# Nanobody variants against ParE

The target is the plasmid stabilization system protein ParE from Verrucomicrobiota.

Target sequence: MGLSVILTPQAIEDLSGIVRRIATDSPDRARAFGHALLDAALAIDPFPARGRMVPEAGDPAVREVLHGDYRIIYEVHRNPDAVYVLRFWHGARGTPHLPPA

Starting nanobody, numbered sequentially: QVQLQESGGGLVQAGGSLRLSCAASGSTFGILFMGWYRQAPGKEREQVAGITGDSRTYYADSVKGRFTISRDNDTVYLQMNSLKPEDTAVYYCAALVSDSRLSGGAVAYWGQGTQVTVSS

Computed backbone of the complex, before any changes:
């Protein structure tokens, strides 16, 4: 019984937007990057807590891992244990909007 | 480029079963993830279940033990057992596609939705 990783609708749309933007310049790079971002998100293991806290969230359950210039922002849930991927966010875009999981 | 067509929704009594299907047409190469989401009136769309290209499965707590996602090539299914009135929603299929041949490089596609209504 593995840990559940849930891709929120916002995260799905974020990933789609990122890939579409890159594809205008390089479809092959967009494909490779989309695979890598998705795989990184699905591989998140909240125990031990390896992602760093998101400073602007102010909530220790909200964590991130970095992949290139992108932040994969997620929330850790317990009982049952799950990871909710909230956003894929470019680091240069400033403060992300963090919807409820 | 890619079109998703849901089917199998309908009206069912509590305790009953339904099987949803989602067929992907267009580019069938490079599908990374397919999933089922649902939206009840006045609520946000939530993930119900997901399946990766290598057949790992993921479920929301509210459906664990009752729903089973499965995949056969470019078709994903959701077997819904022990249905409750709380499961009443429009169910949407989503697919993440990463095919370098896709114009515009879109990754996410959504179906039009299929209504599931569970009467008490």
């Amino acid at each position: 019984m593995g840990l559940s990783v849930i891709l929120t609708p916002q995260a799905i749309e974020d990933l789609s937007g990122i890939v579409r933007r890159i594809a205008t310049d390089s479809p092959d790079r967009a494909r490779a990057f989309g695979h890598a971002l998705l795989d990184a998100a699905l591989a998140i293991d909240p125990f031990p807590a390896r992602g760093r806290m998101v400073p602007e969230a102010g909530d220790p359950a909200v964590r991130e891992v970095l992949h290139g210039d992108y932040r994969i922002i997620y929330e850790v849930h317990r009982n049952p244990d799950a990871v909710y991927v909230l956003r894929f966010w470019h680091g240069a875009r400033g403060t992300p909007h963090l919807p409820p999981a | 480029q890619v079109q998703l067509q849901e089917s199998g929704g309908g009206l069912v009594q509590a305790g009953g079963s339904l099987r949803l299907s989602c067929a992907a047409s267009g580019s069938t190469f490079g599908i990374l993830f397919m999933g089922w989401y649902r939206q009840a009136p006045g609520k946000e769309r939530e993930q119900v279940a997901g399946i990766t290209g290598d057949s790992r499965t993921y479920y929301a707590d509210s459906v664990k033990g009752r729903f089973t996602i499965s995949r056969d090539n470019d078709t994903v299914y959701l077997q819904m057992n022990s249905l409750k009135p709380e499961d009443t929603a429009v169910y949407y299929c989503a697919a993440l596609v990463s095919d370098s041949r896709l114009s515009g490089g879109a990754v996410a596609y959504w179906g039009q939705g299929t209504q599931v209504t569970v009467s008490s």

All structures and binding effects here are computed predictions, not measurements.

## CDR2 and CDR3

Problem: How does Y58Q/S103K compare with the starting nanobody?

Solution: Predicted affinity increases, making this the current lead. In CDR2, Y58 lay against target V5 and L42, while the slimmer, polar Q58 keeps only L42. In CDR3, S103 had no stable contact, and the longer K103 just reaches target A23. These contacts do not reveal which mutation helps.

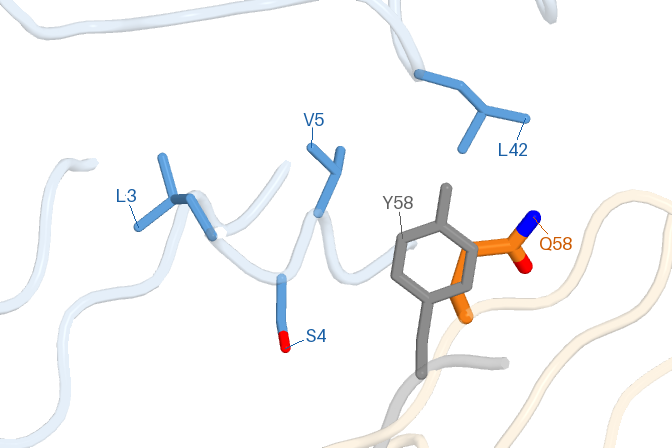
Y58Q beside target L3, S4, V5 and L42, with the old side chain gray, the new one orange and target residues blue. In every panel, a dashed line is a polar contact in that particular model; the text counts only contacts that most of the models share.

Problem: What does L96R/A108M in CDR3 do to the current lead?

Solution: Predicted affinity falls sharply, and no reliable complex emerges. L96 rested on target L15 and S16, and the A108 backbone hydrogen-bonded to S16. A charge beside target L15 may be costly, or methionine may crowd the helix.

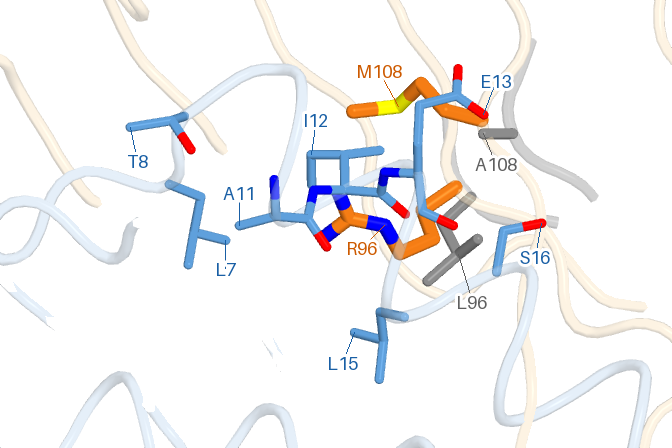
L96R/A108M overlaid on the earlier pose, near target I12, L15 and S16.

Problem: Does S100L in CDR3 make a difference?

Solution: Predicted affinity is essentially unchanged, and the current lead stays. Neither serine nor leucine holds a lasting contact, so the added hydrophobic surface apparently finds no partner.

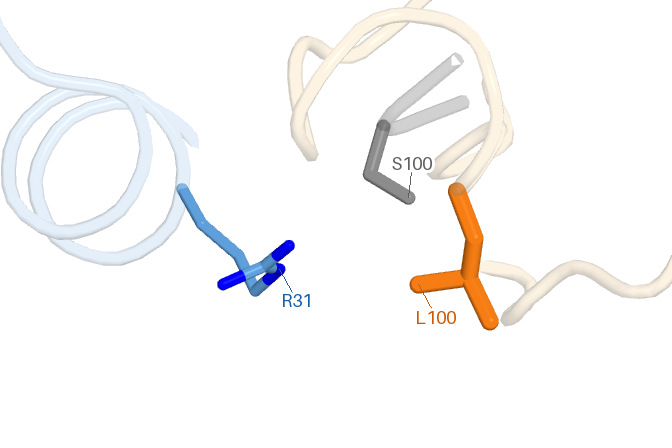
S100L near target R31.

Problem: How does Q58R/S98Q fare?

Solution: The modelled interaction gets much weaker, with no dependable pose. Q58 lay against target L42, and S98 in CDR3 grazed target R31. Both replacements are longer, and arginine brings charge to a hydrophobic neighbor, so either could disturb the fit.

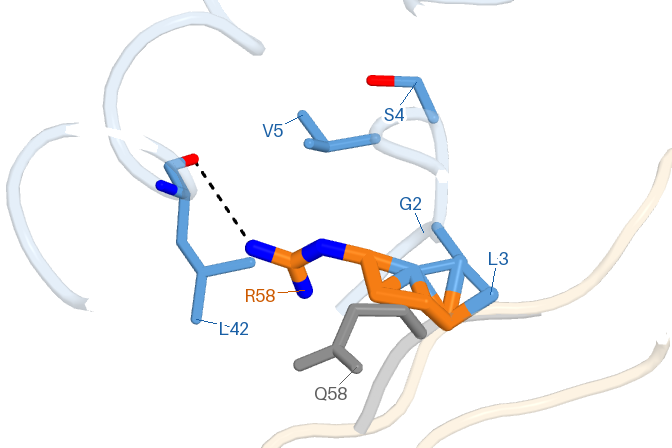
Q58R beside target L3, S4, V5 and L42.

## Position 33 and the surrounding loops

Problem: What follows from F33V in CDR1 together with G105N in CDR3?

Solution: This is a far poorer predicted binder, and its placement is uncertain. F33 covered target L7 and I12, a hydrophobic patch that valine may be too short to fill. G105 skimmed target V19 and A23, where asparagine could be too bulky.

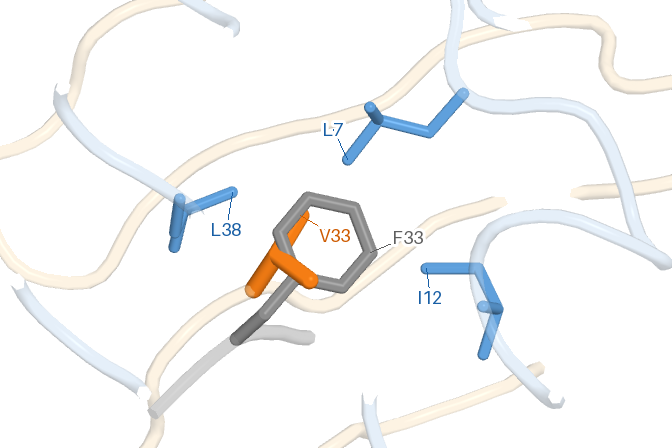
F33V with target L7, I12 and L38.

Problem: What is the effect of T52A/Q58E, both in CDR2?

Solution: The predicted effect is strongly negative, leaving no trustworthy pose. T52 lightly touched target L38 and L42, and Q58 leaned on L42. Alanine offers these leucines less surface, while glutamate introduces a charge they cannot balance. Either change may contribute.

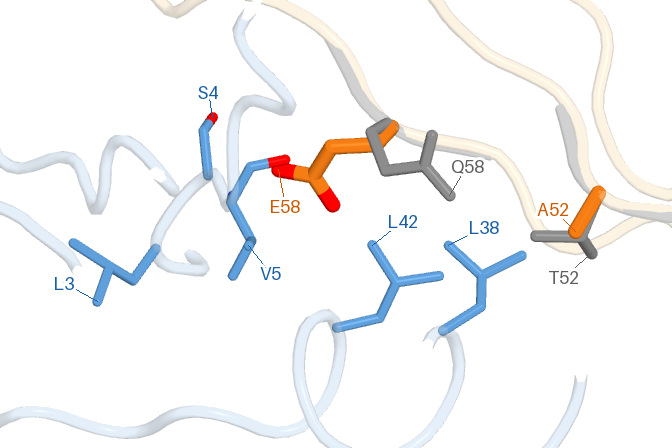
T52A/Q58E overlaid on the earlier pose, near target V5, L38 and L42.

Problem: How does F33L/V107Y compare with the current lead?

Solution: Predicted affinity decreases. L33 only brushes target L7 and I12, which phenylalanine covered. In CDR3, V107 grazed target S16, whereas Y107 lies against target R20, and the binder's A106 backbone gains a hydrogen bond to R20. Looser hydrophobic packing at 33 may outweigh these additions.

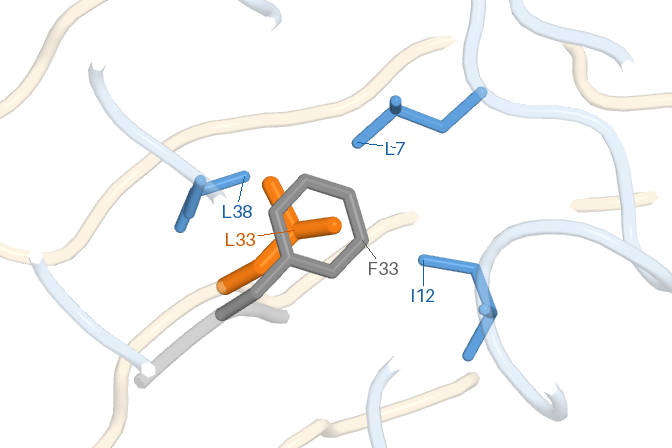
F33L with target L7, I12 and L38.

Problem: What happens with R56D in CDR2 and G104R in CDR3?

Solution: Predicted affinity drops steeply, and the binder has no convincing placement. R56 formed a salt bridge with target D39, which aspartate would tend to repel. G104 sat just within reach of target A23, perhaps without room for arginine.

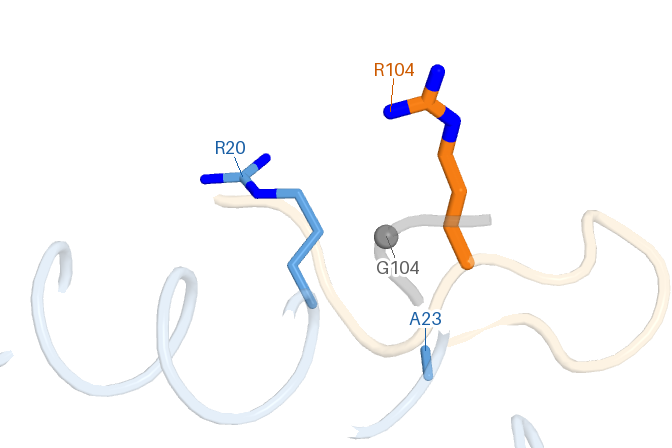
G104R near target R20 and A23.

Problem: Where does T52L/K103R leave the design?

Solution: The modelled interaction becomes far weaker, without a reliable pose. T52 made glancing contact with target L38 and L42, as K103 did with target A23. Arginine preserves the charge, so added bulk at either site is a possible cause, though such light contacts explain little.

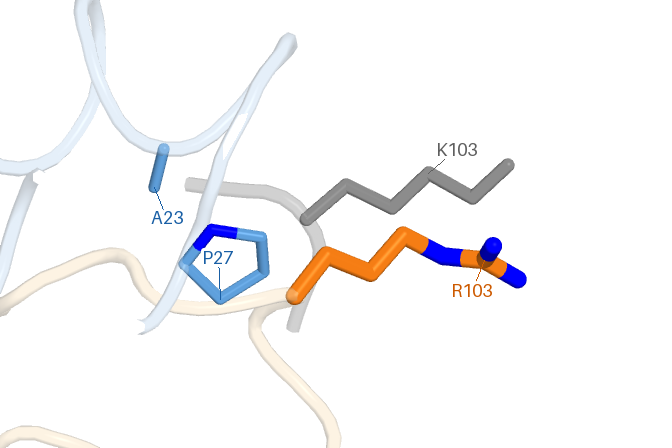
K103R overlaid on the earlier pose, near target A23 and P27.

Problem: What does F33V/L96H do?

Solution: Predicted affinity falls a long way, and the complex becomes uncertain. F33 met target L7 and I12, while L96 met target L15 and S16. Shrinking one side chain and making the other more polar plausibly undermines a shared hydrophobic core.

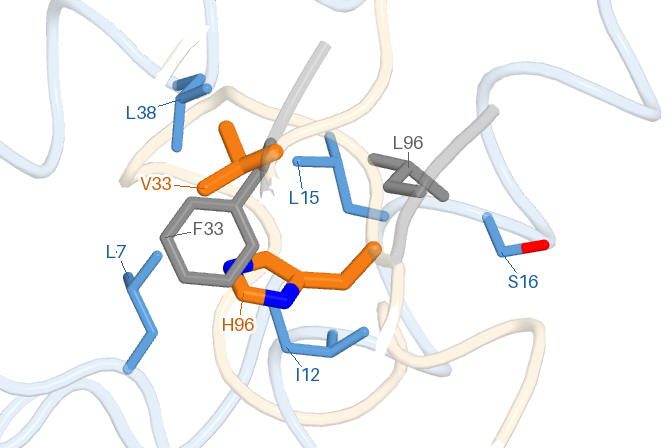
F33V/L96H overlaid on the earlier pose, with target L7, I12, L15 and S16.

Problem: How does the single CDR2 mutation Y59Q fare?

Solution: It is a much poorer predicted binder. Both residues hydrogen-bond to target S4 through their backbone, so the contacts do not explain the loss. The tyrosine ring may support the nanobody's own structure.

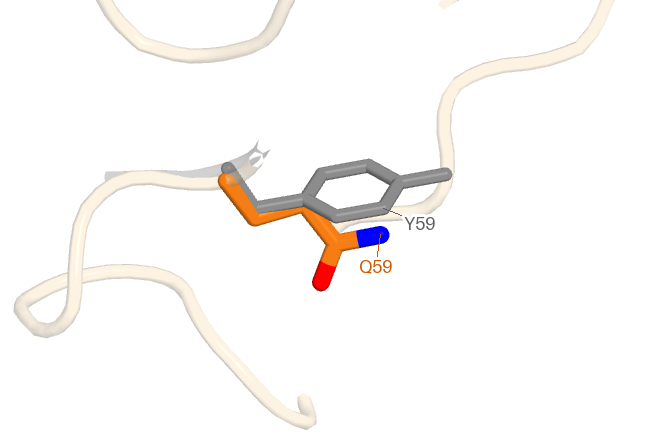
Y59Q, with no target residue close enough to be drawn.

Problem: What is the outcome of F33I/A108N?

Solution: The predicted effect is heavily negative, and no pose is credible. Isoleucine remains hydrophobic but lacks the broad ring that F33 laid on target L7 and I12. A108 bonded to target S16 through its backbone, a close approach that asparagine might obstruct.

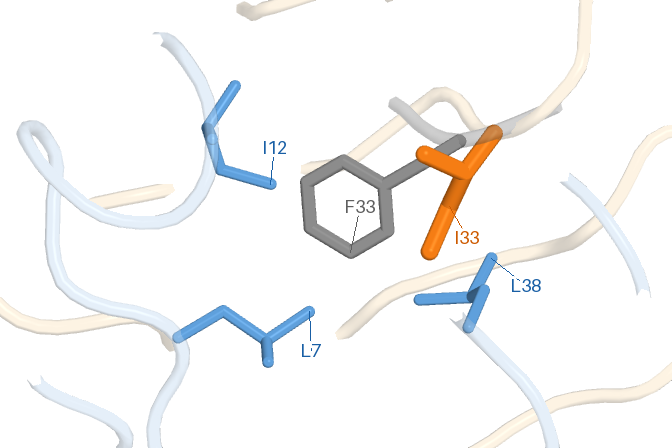
F33I with target L7, I12 and L38.

Problem: How does F33P/R56Q change the prediction?

Solution: Predicted affinity decreases greatly, with no well-defined complex. Proline removes the ring from target L7 and I12 and could distort CDR1. Neutral glutamine cannot reproduce the salt bridge from R56 to target D39. The two effects cannot be separated.

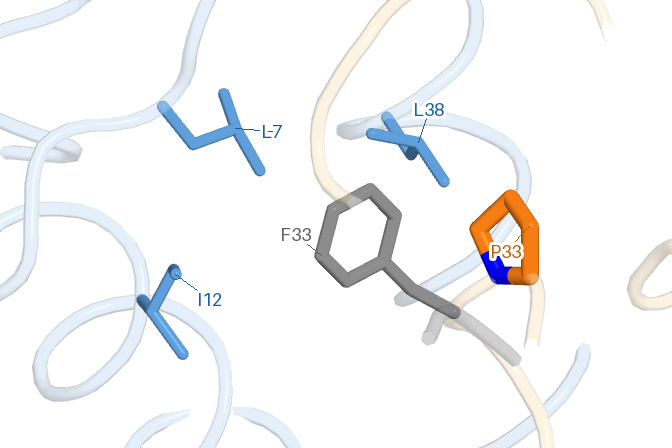
F33P with target L7, I12 and L38.

## The loops along the target's helices and strand

Problem: What does L32Q in CDR1 do on its own?

Solution: Predicted affinity rises substantially, and this variant becomes the current lead. L32 rested on target H35. Q32 keeps that contact, reaches target L38 and hydrogen-bonds to the backbone of target G34, while binder V107 settles against target V19. Glutamine probably suits this partly polar site because it can both pack and hydrogen-bond.

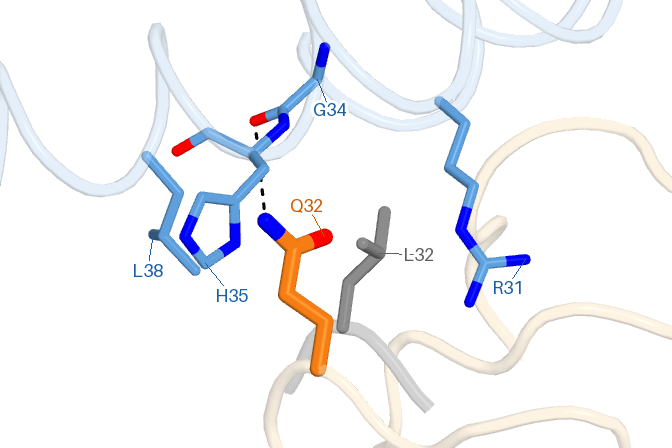
L32Q beside target R31, G34, H35 and L38.

Problem: What comes of adding T57S/G105A?

Solution: The modelled interaction gets stronger, so both mutations carry forward in the current lead. In CDR2, T57 had no stable contact, and S57 grazes target L3. G105 skimmed target V19, P27, A30 and R31, whereas A105 sits firmly against A30 and R31, perhaps filling a small gap with its methyl group.

The framework also shifts: binder Y37 and Q47 gain target T8, and Q47 gains target Y84. Hydrogen bonds from Q32 to target G34 and from Q47 to target L7 disappear, as does the salt bridge from R56 to target D39. Neither mutation can be credited alone.

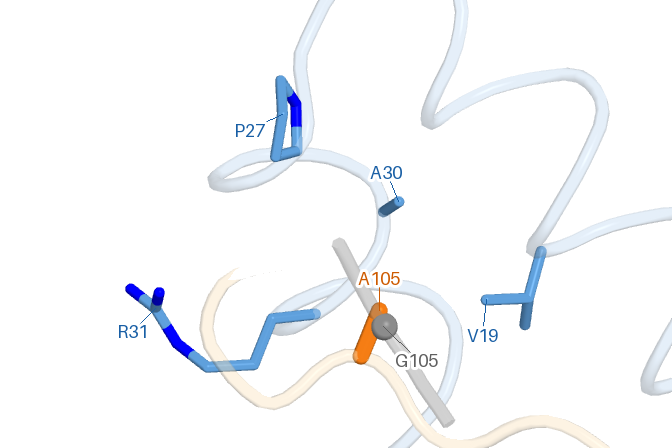
G105A among target V19, P27, A30 and R31.

Problem: How does Q32A/A106G compare with the current lead?

Solution: Predicted affinity decreases markedly. Q32 lay against target H35, but A32 only brushes H35 and L38. In CDR3, light contacts at 106 move from target V19 and H35 to S16 and R20. Binder Y59 and D61 pick up target S4 and P80, but the framework loses target T8 and Q47 loses Y84. Smaller side chains may let the binder slip.

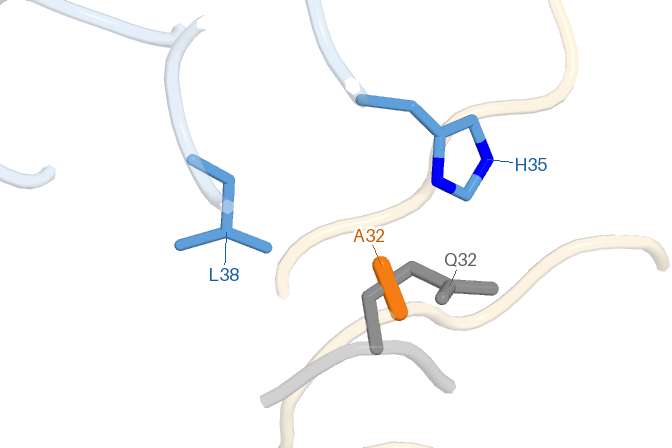
Q32A beside target H35 and L38.

Problem: What is the effect of V107R in CDR3?

Solution: The variant is a far poorer predicted binder, lacking a dependable pose. V107 nestled against target V19 and R20. Arginine probably suits neither the hydrophobic V19 nor the like-charged R20.

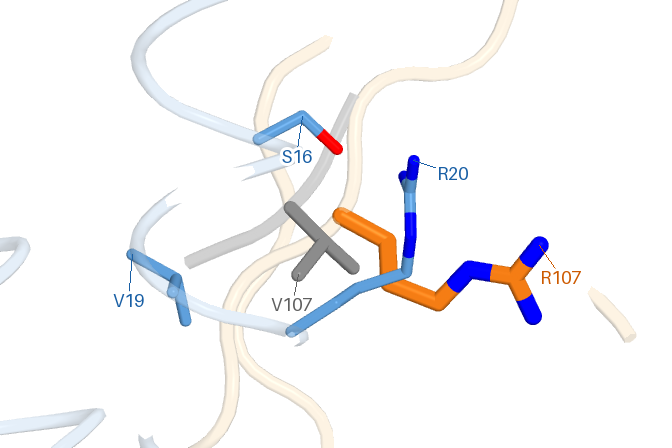
V107R near target S16, V19 and R20.

Problem: What happens with Q58Y/S98F?

Solution: The modelled interaction gets much weaker. In the current lead, Q58 runs along target L3, S4, V5 and I6 and hydrogen-bonds to the L3 backbone. Y58 touches only target V5 and L42. F98 trades serine's hydrogen bond to target H35 for broad packing on target L15, V19, R31, G34, H35 and L38.

Binder R56, D61 and S100 gain target D39, P80 and P27, respectively, while Y37, T52 and L96 lose target T8, L3 and L15. The two rings may displace a better-fitting arrangement.

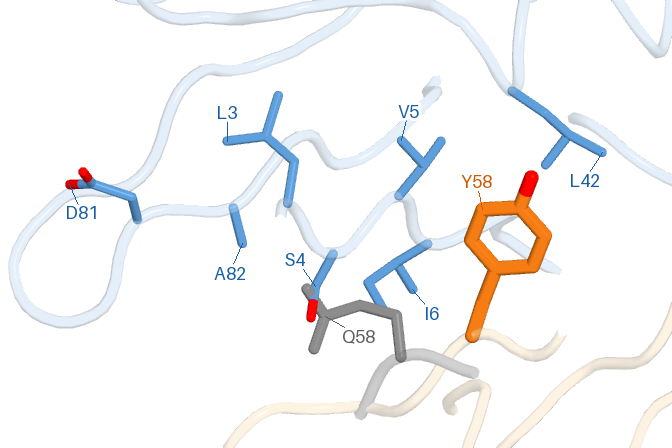
Q58Y beside target L3, S4, V5, I6 and L42.

## What ParE wants from a binder

The best design carries L32Q/T57S/Y58Q/S103K/G105A. It is a far better predicted binder than the start, with a confidently modelled interface.

Final sequence: QVQLQESGGGLVQAGGSLRLSCAASGSTFGIQFMGWYRQAPGKEREQVAGITGDSRSQYADSVKGRFTISRDNDTVYLQMNSLKPEDTAVYYCAALVSDSRLKGAAVAYWGQGTQVTVSS

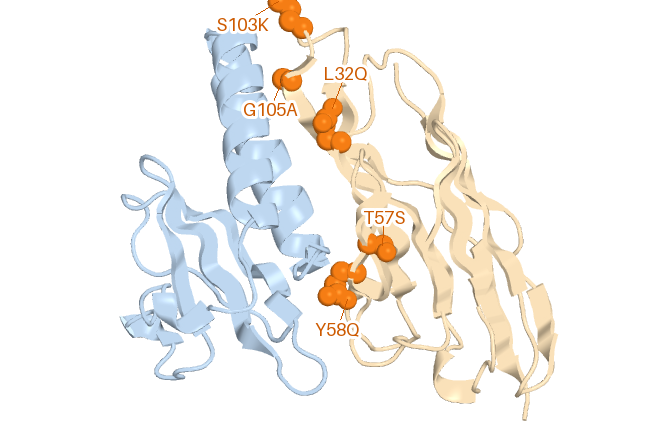
The final complex, with the target pale blue, the binder pale orange and side chains that differ from the start as orange spheres.

The predictions favor a hydrophobic center, with binder F33 on target L7 and I12, and binder L96 on target I12, L15 and L38. Every variant replacing either fares worse, although all carry a second mutation. The unmutated framework residues Y37, R45, Q47 and W110 cover target I6 through P9, I12 and E13.

Around this center, the predictions favor glutamine at binder 32 beside target H35, the only improvement isolated by a single mutation, along with tyrosine at 59 and uncharged valine at 107. Paired mutations suggest Q58 along the target strand, K103 near target P27 and R31, and small residues at 98, 104, 105 and 108 beside the helices.

The changes to avoid, by these predictions, are shrinking F33, placing charge against hydrophobic patches and adding bulk where CDR3 already fits closely. Extra contacts alone do not ensure higher predicted affinity.